Designing a minibinder against a DUF3293 domain

The binder covers a surface of strands and loops on a DUF3293 domain-containing protein from an unclassified Thioalkalivibrio. One strand of the 64-residue binder runs between two target strands, hydrogen-bonding to both backbones.

Target: MLLRIGQRDPRLEAAVQAQGVKQASLLTAWNPRSDPLPEPENRARQARLERELAQAGWRCWPTVHRDPAGRWADEPGCCVLGMGAAELDTWMVGFDQNAAVVIEPPGTPRLVWHPALRSAG

Starting binder: IRVYPVDADDDVTIELPGVTVELDPDDEGPRVVPLDDDGPAVLVFPRRDGRVYYAVVEIEVRPR

In silico complex, binder last:
Amino acid sequence: MLLRIGQRDPRLEAAVQAQGVKQASLLTAWNPRSDPLPEPENRARQARLERELAQAGWRCWPTVHRDPAGRWADEPGCCVLGMGAAELDTWMVGFDQNAAVVIEPPGTPRLVWHPALRSAG
Amino acid sequence: IRVYPVDADDDVTIELPGVTVELDPDDEGPRVVPLDDDGPAVLVFPRRDGRVYYAVVEIEVRPR
């Protein structure tokens, strides 16, 4: 299933709702702070993210984060079922990710910035 | 998800494939701009930490 920011996908929304959750978060451990790392290091980071999510009791679906313009290579990631924006902040900080995505059906997927990059509130 | 900082001193306008995005330094919200061919949206944010950021995001989800 394909997710694009600002576009609803009823099939993706239904799949998330069928898991008995009202939200999900999409996160990668790849290239912290958008700084490219060697692939073996990125793979180790992603394995750590997946292990820690499982240890904390989260169920995940695999994702692939893509650049359709072809400027950067695909990045593996996780769709974390049930995770909302508040929990996502902790995981973004822990893995040094500038942004992630939240799905809250019904609605469009939205980008969530790392707390250090947000406006003062 | 990969995001790219843009030097705020140099760019009022970002040129991307099929679209030109005009920056507003007073805009504090994200902006979603469709790319050509119904491609992924471009998100452009006003300055934070003295920088402006954009992202091109398309995510394949593989439910199990």

All structures and outcomes here are computed predictions, untested by experiment. Each step makes replacements in the binder and is compared with the reference, the best design so far.

Binder Phe45 rests on target Trp113, while binder Asp49 has no steady contact. Is the predicted effect of F45Y with D49N enhancing, neutral or detrimental? Neutral, so the starting design remains the reference. Tyr45 keeps the Trp113 contact and Asn49 finds no partner, suggesting that the added hydroxyl and lost charge matter little.

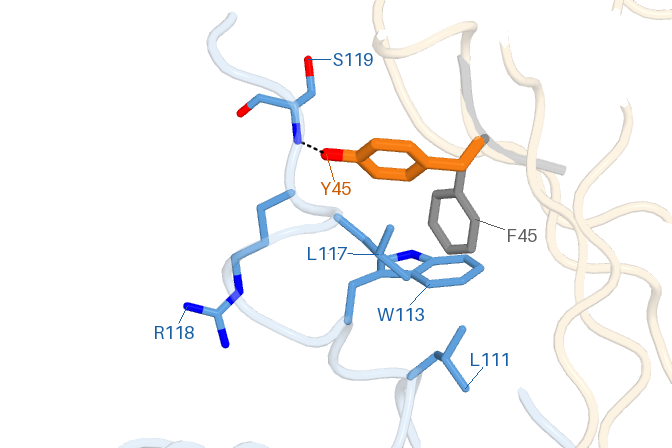
F45Y near target Trp113, with the old side chain gray, the new one orange and target residues blue. The close-ups each come from a single predicted structure, whose polar contacts are dashed; only those that persist from model to model count as bonds in the text.

Binder Arg2 lies against target Trp72 and forms a salt bridge with Glu75. Would binding be better or worse after R2F, again with D49N? Neither, it should be similar, and the reference stands. Phe2 touches target His65, Arg66, Asp67, Trp72 and Glu75, and Asn49 hydrogen-bonds to the Ala116 backbone. These contacts may offset the lost salt bridge.

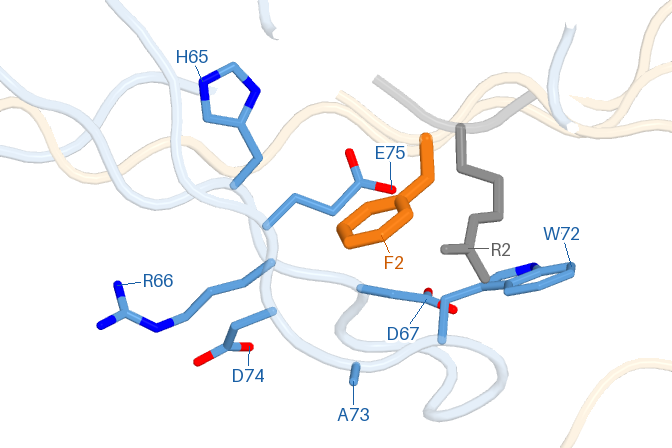
R2F among target His65, Arg66, Asp67, Trp72 and Glu75.

Binder Ala41 touches target Ile5, and Arg2 still pairs with target Glu75. Do R2E and A41E strengthen or weaken the complex? They are predicted to weaken it and are dropped. No reliable bound arrangement emerges. Glu2 might repel Glu75, and Glu41 may be ill suited to a hydrophobic neighbor.

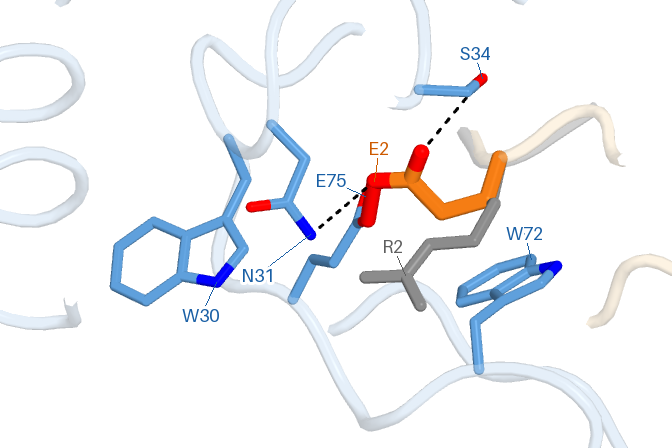
R2E near target Ser34, Trp72 and Glu75.

Binder Phe45 meets target Trp113, but neighboring Pro46 makes no lasting contact. How should F45W with P46L be classed for predicted affinity? Enhancing, and this becomes the reference. Trp45 only grazes Trp113, while Leu46 settles against target Trp113 and Leu117. Contacts shift along the strand, with binder Val42 reaching target Ile5 and Val44 reaching Leu111. Leucine plausibly covers a hydrophobic patch, though neither replacement is tried alone.

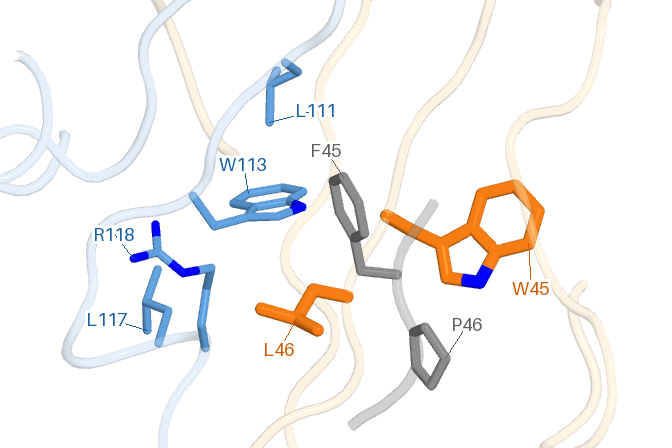
P46L and F45W near target Leu111, Trp113 and Leu117.

Binder Ile59 nestles among target Leu3, Leu26, Thr63, His65 and Val101, and Pro63 touches target Met1 and Trp61. Is binding expected to be better or worse after I59L and P63Y? Worse, so neither is kept. Tyr63 adds target Ala15, but Leu59 loses Thr63, and binder Glu58 loses its salt bridge to target Arg4. The pocket may prefer isoleucine's shape.

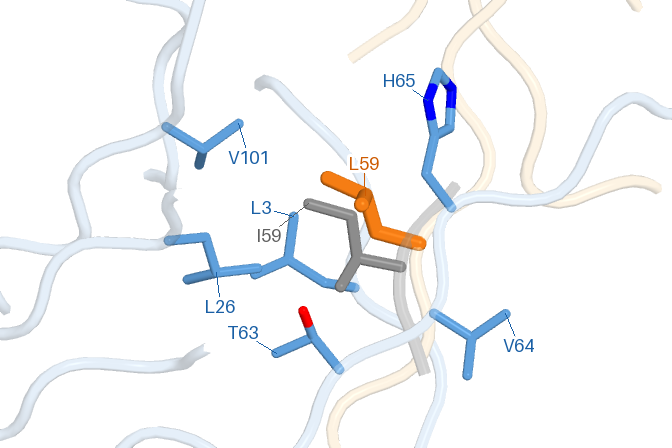
I59L among target Leu3, Leu26, Thr63, His65 and Val101.

Binder Tyr4 leans on target Arg71 and Trp72, while Arg48 hydrogen-bonds to the target backbone at Leu117 and Ser119. Do Y4R and R48D make the modelled complex stronger or weaker? Much weaker, and both are discarded. The binder cannot be placed with confidence. Arg4 in the binder could repel Arg71, and the short, acidic Asp48 cannot donate hydrogen bonds as arginine does.

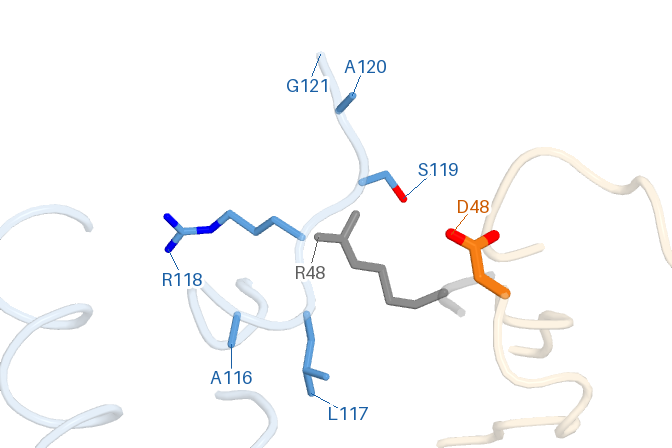
R48D beside the target stretch from Ala116 to Gly121.

Binder Gly39 has no stable contact with the target. Is G39Y predicted to be enhancing, neutral or detrimental? Enhancing, and it joins the reference. Tyr39 hydrogen-bonds to target Arg4 and lies against Pro68. This lone replacement earns the credit, probably because tyrosine offers both a ring for the proline and a polar group for the arginine.

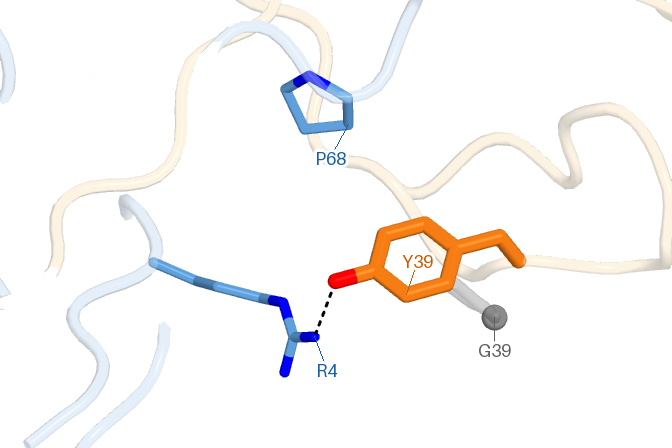
G39Y with target Arg4 and Pro68.

Binder Val42 touches target Arg4 and Ile5. Binder Arg62 pairs backbones with target Pro62 and sits near the like-charged Arg66. Would predicted binding be better or worse after V42F and R62E? Far worse, leaving the reference unchanged. Glu62 keeps the backbone bond, while Phe42 trades Arg4 for Gly6, and binder Pro30 loses Ile5. The ring may be too bulky, outweighing any relief of charge repulsion.

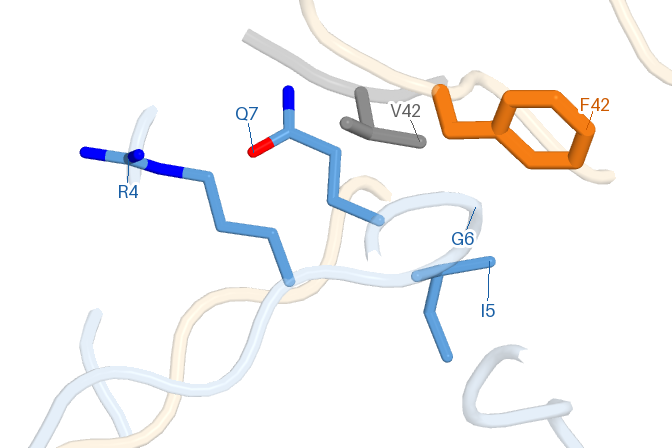
V42F beside target Arg4, Ile5, Gly6 and Gln7.

Binder Tyr4 now rests on target Arg71, and Glu60 forms a salt bridge with target Arg66 and a backbone bond with Val64. Do Y4W and E60L strengthen or weaken the complex? They are predicted to strengthen it, and both are carried forward. Trp4 stays on Arg71. Leu60 keeps the backbone bond and contacts target Leu2 and Arg66, while binder Arg62 is no longer close to Arg66. Nonpolar packing may repay the lost salt bridge, although the larger ring at position 4 could also contribute.

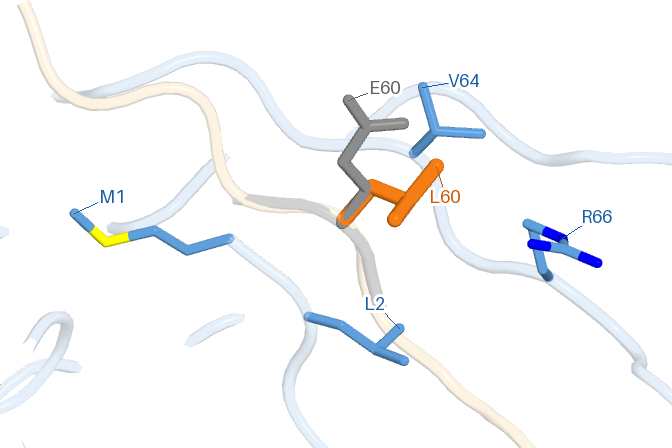
E60L near target Leu2, Val64 and Arg66.

Binder Trp45 just brushes target Trp113, whereas Val61 tucks against target Leu12, Thr63 and Cys79. How do W45G and V61T affect predicted affinity? They are strongly detrimental and are rejected. Thr61 keeps its backbone bond to target Met1 and gains a hydrogen bond to the Pro62 backbone, but loses valine's packing. A hydroxyl probably suits this greasy pocket poorly, and glycine may loosen the binder's strand.

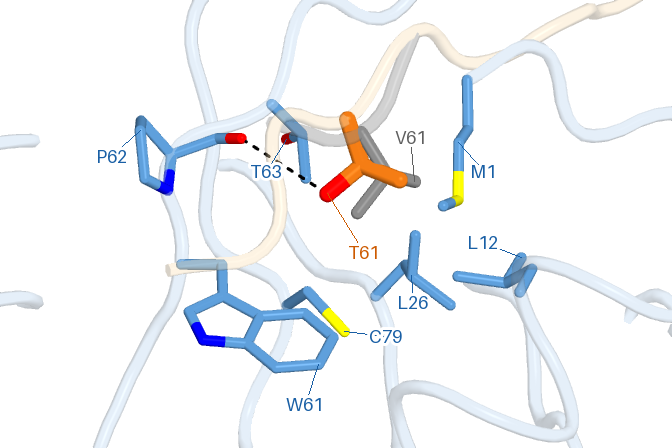
V61T among target Leu12, Pro62, Thr63 and Cys79.

Binder Glu15 makes a backbone hydrogen bond to target Arg71, and Pro30 touches target Ile5. Should binding be better or worse after E15M and P30D? Much worse, by prediction, so the reference holds. Met15 hardly reaches Arg71, and Asp30 has no steady partner. Losing these contacts may matter, as may losing proline's stiffening of the loop.

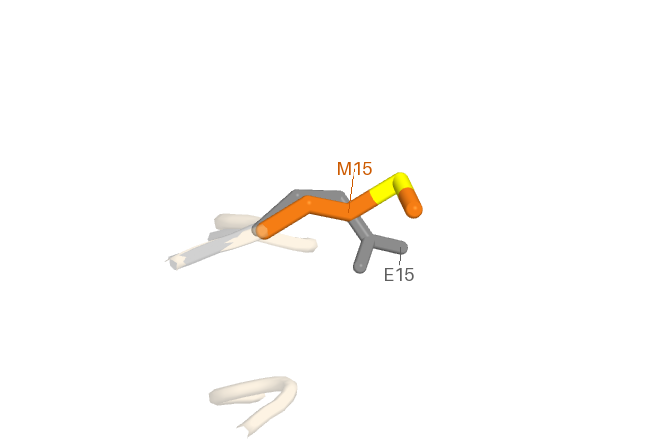
E15M, with no target residue near enough to be drawn.

Binder Trp4 lies on target Arg71, and Ile59 on target Leu26, Thr63, His65 and Val101. Do W4Y and I59Y tighten or loosen the modelled complex? They loosen it greatly and are set aside. Tyr4 merely skims target Trp72, while Tyr59 picks up Leu3 but loses Thr63. Since earlier references carry Tyr4, a poor fit at position 59 seems the likelier main cause.

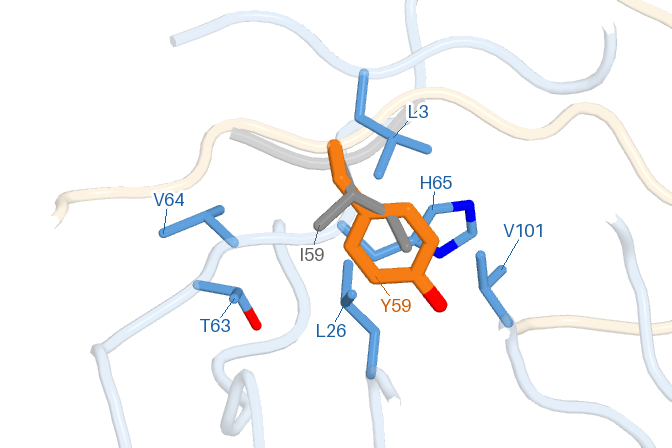
I59Y among target Leu3, Leu26, Thr63, His65 and Val101.

Binder Ile1 touches target Ala99 and Ala100 and makes a backbone hydrogen bond to Glu75, while Ile59 fills its pocket. Are I1V and I59V expected to be enhancing, neutral or detrimental? Strongly detrimental, and neither stays. Val1 keeps both alanines but bonds to target His65 instead. Val59 gains target Leu3 but loses Val101, and binder Leu60 loses Leu2 and Arg66. The shorter side chain may underfill the pocket.

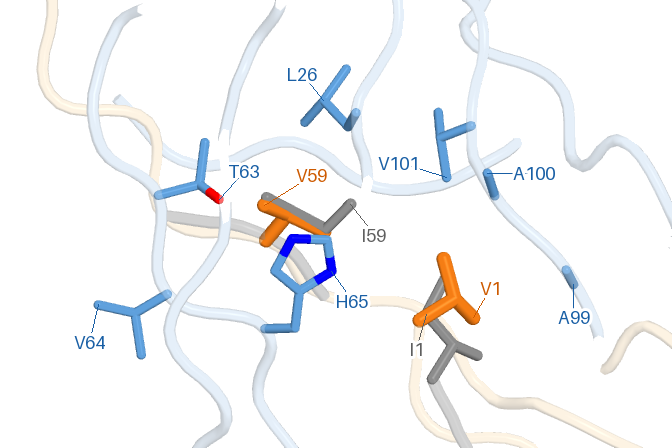
I59V and I1V near target His65, Ala99, Ala100 and Val101.

Binder Val42 sits on target Ile5, and Tyr53 on target Leu117. Would the binder bind better or worse after V42E and Y53W? Far worse, the prediction says, so both are dropped. Each new residue keeps its partner, so the direct contacts explain little. Binder Val44 and Leu60 lose some packing, and a charge beside Ile5 may be costly.

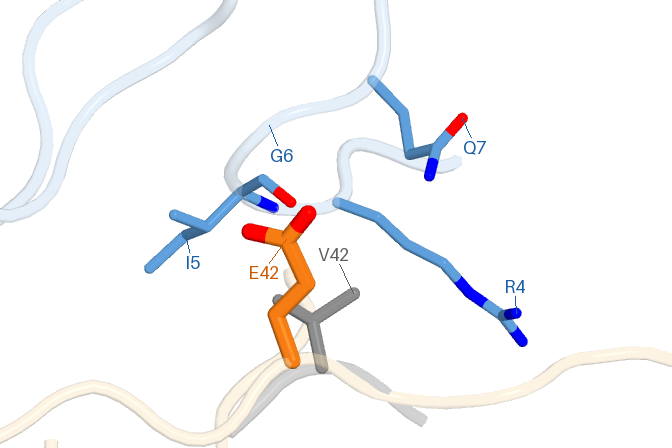
V42E beside target Arg4, Ile5, Gly6 and Gln7.

Binder Ala41 lightly touches target Pro68, and Val56 presses against it. Do A41G and V56A strengthen or weaken the predicted complex? They weaken it greatly, and the reference is retained. Ala56 still meets Pro68, but Gly41 loses touch, and binder Leu35 and Tyr54 lose target Ala69 and Arg71 respectively. Smaller side chains may leave the binder less firmly seated on this loop.

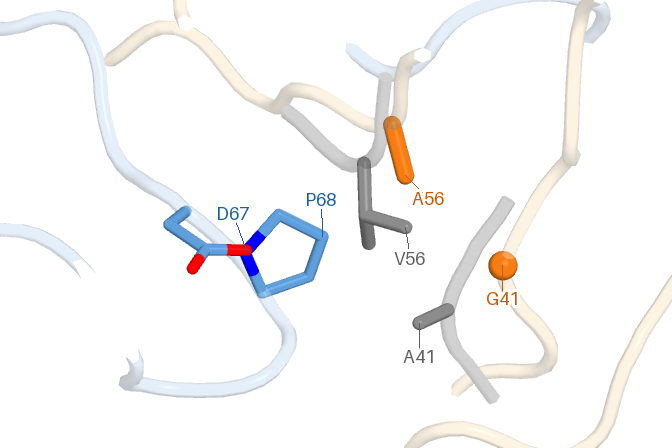
V56A and A41G near target Asp67 and Pro68.

Binder Arg2 now touches target Trp72 and hydrogen-bonds to the Ser34 backbone, while Pro63 contacts target Met1, Ala15 and Trp61. How should R2L with P63Q be classed for predicted affinity? Strongly detrimental, and neither is adopted. Leu2 shifts to target Arg66, Asp67 and Glu75, and Gln63 loses Ala15. Phe2 is tolerated earlier, so lost charge seems an incomplete explanation. Leaving Trp72 or losing proline's rigidity may contribute.

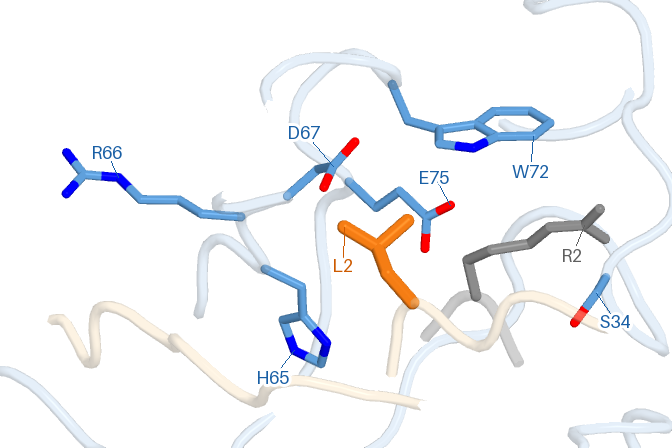
R2L near target Ser34, Arg66, Asp67, Trp72 and Glu75.

The best design overall carries F45W, P46L, G39Y, Y4W and E60L. It has a confidently modelled interface and is predicted to bind far better than the start.

Final binder: IRVWPVDADDDVTIELPGVTVELDPDDEGPRVVPLDDDYPAVLVWLRRDGRVYYAVVEILVRPR

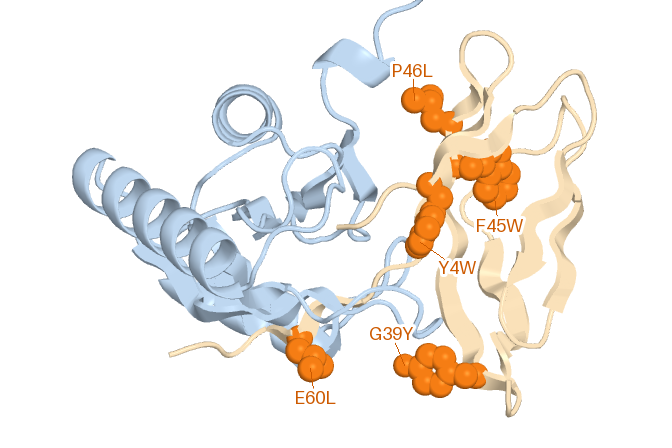
The final complex, with the target pale blue, the binder pale orange and side chains that differ from the start as orange spheres.

The predictions favor keeping the backbone pairing of binder positions 58 to 62, with isoleucine at 59 and valine at 61 in the target's largely hydrophobic pockets, and leucine at 60 over target Leu2 and Arg66. Around this strand, they favor binder Tyr39 between target Arg4 and Pro68, Leu46 on target Trp113 and Leu117, and an aromatic residue at 4 against target Arg71. The best design also retains Val42 on target Ile5, Val56 on target Pro68, Arg48 bonding to the target backbone, and prolines at 30 and 63.

They disfavor resizing or reshaping binder residue 59, making 61 polar, adding bulk or charge at 42, putting acids at 2 or 48, and trimming side chains beside target Pro68. These cautions all come from paired replacements, so they are less certain for any single position than the predicted benefit of G39Y.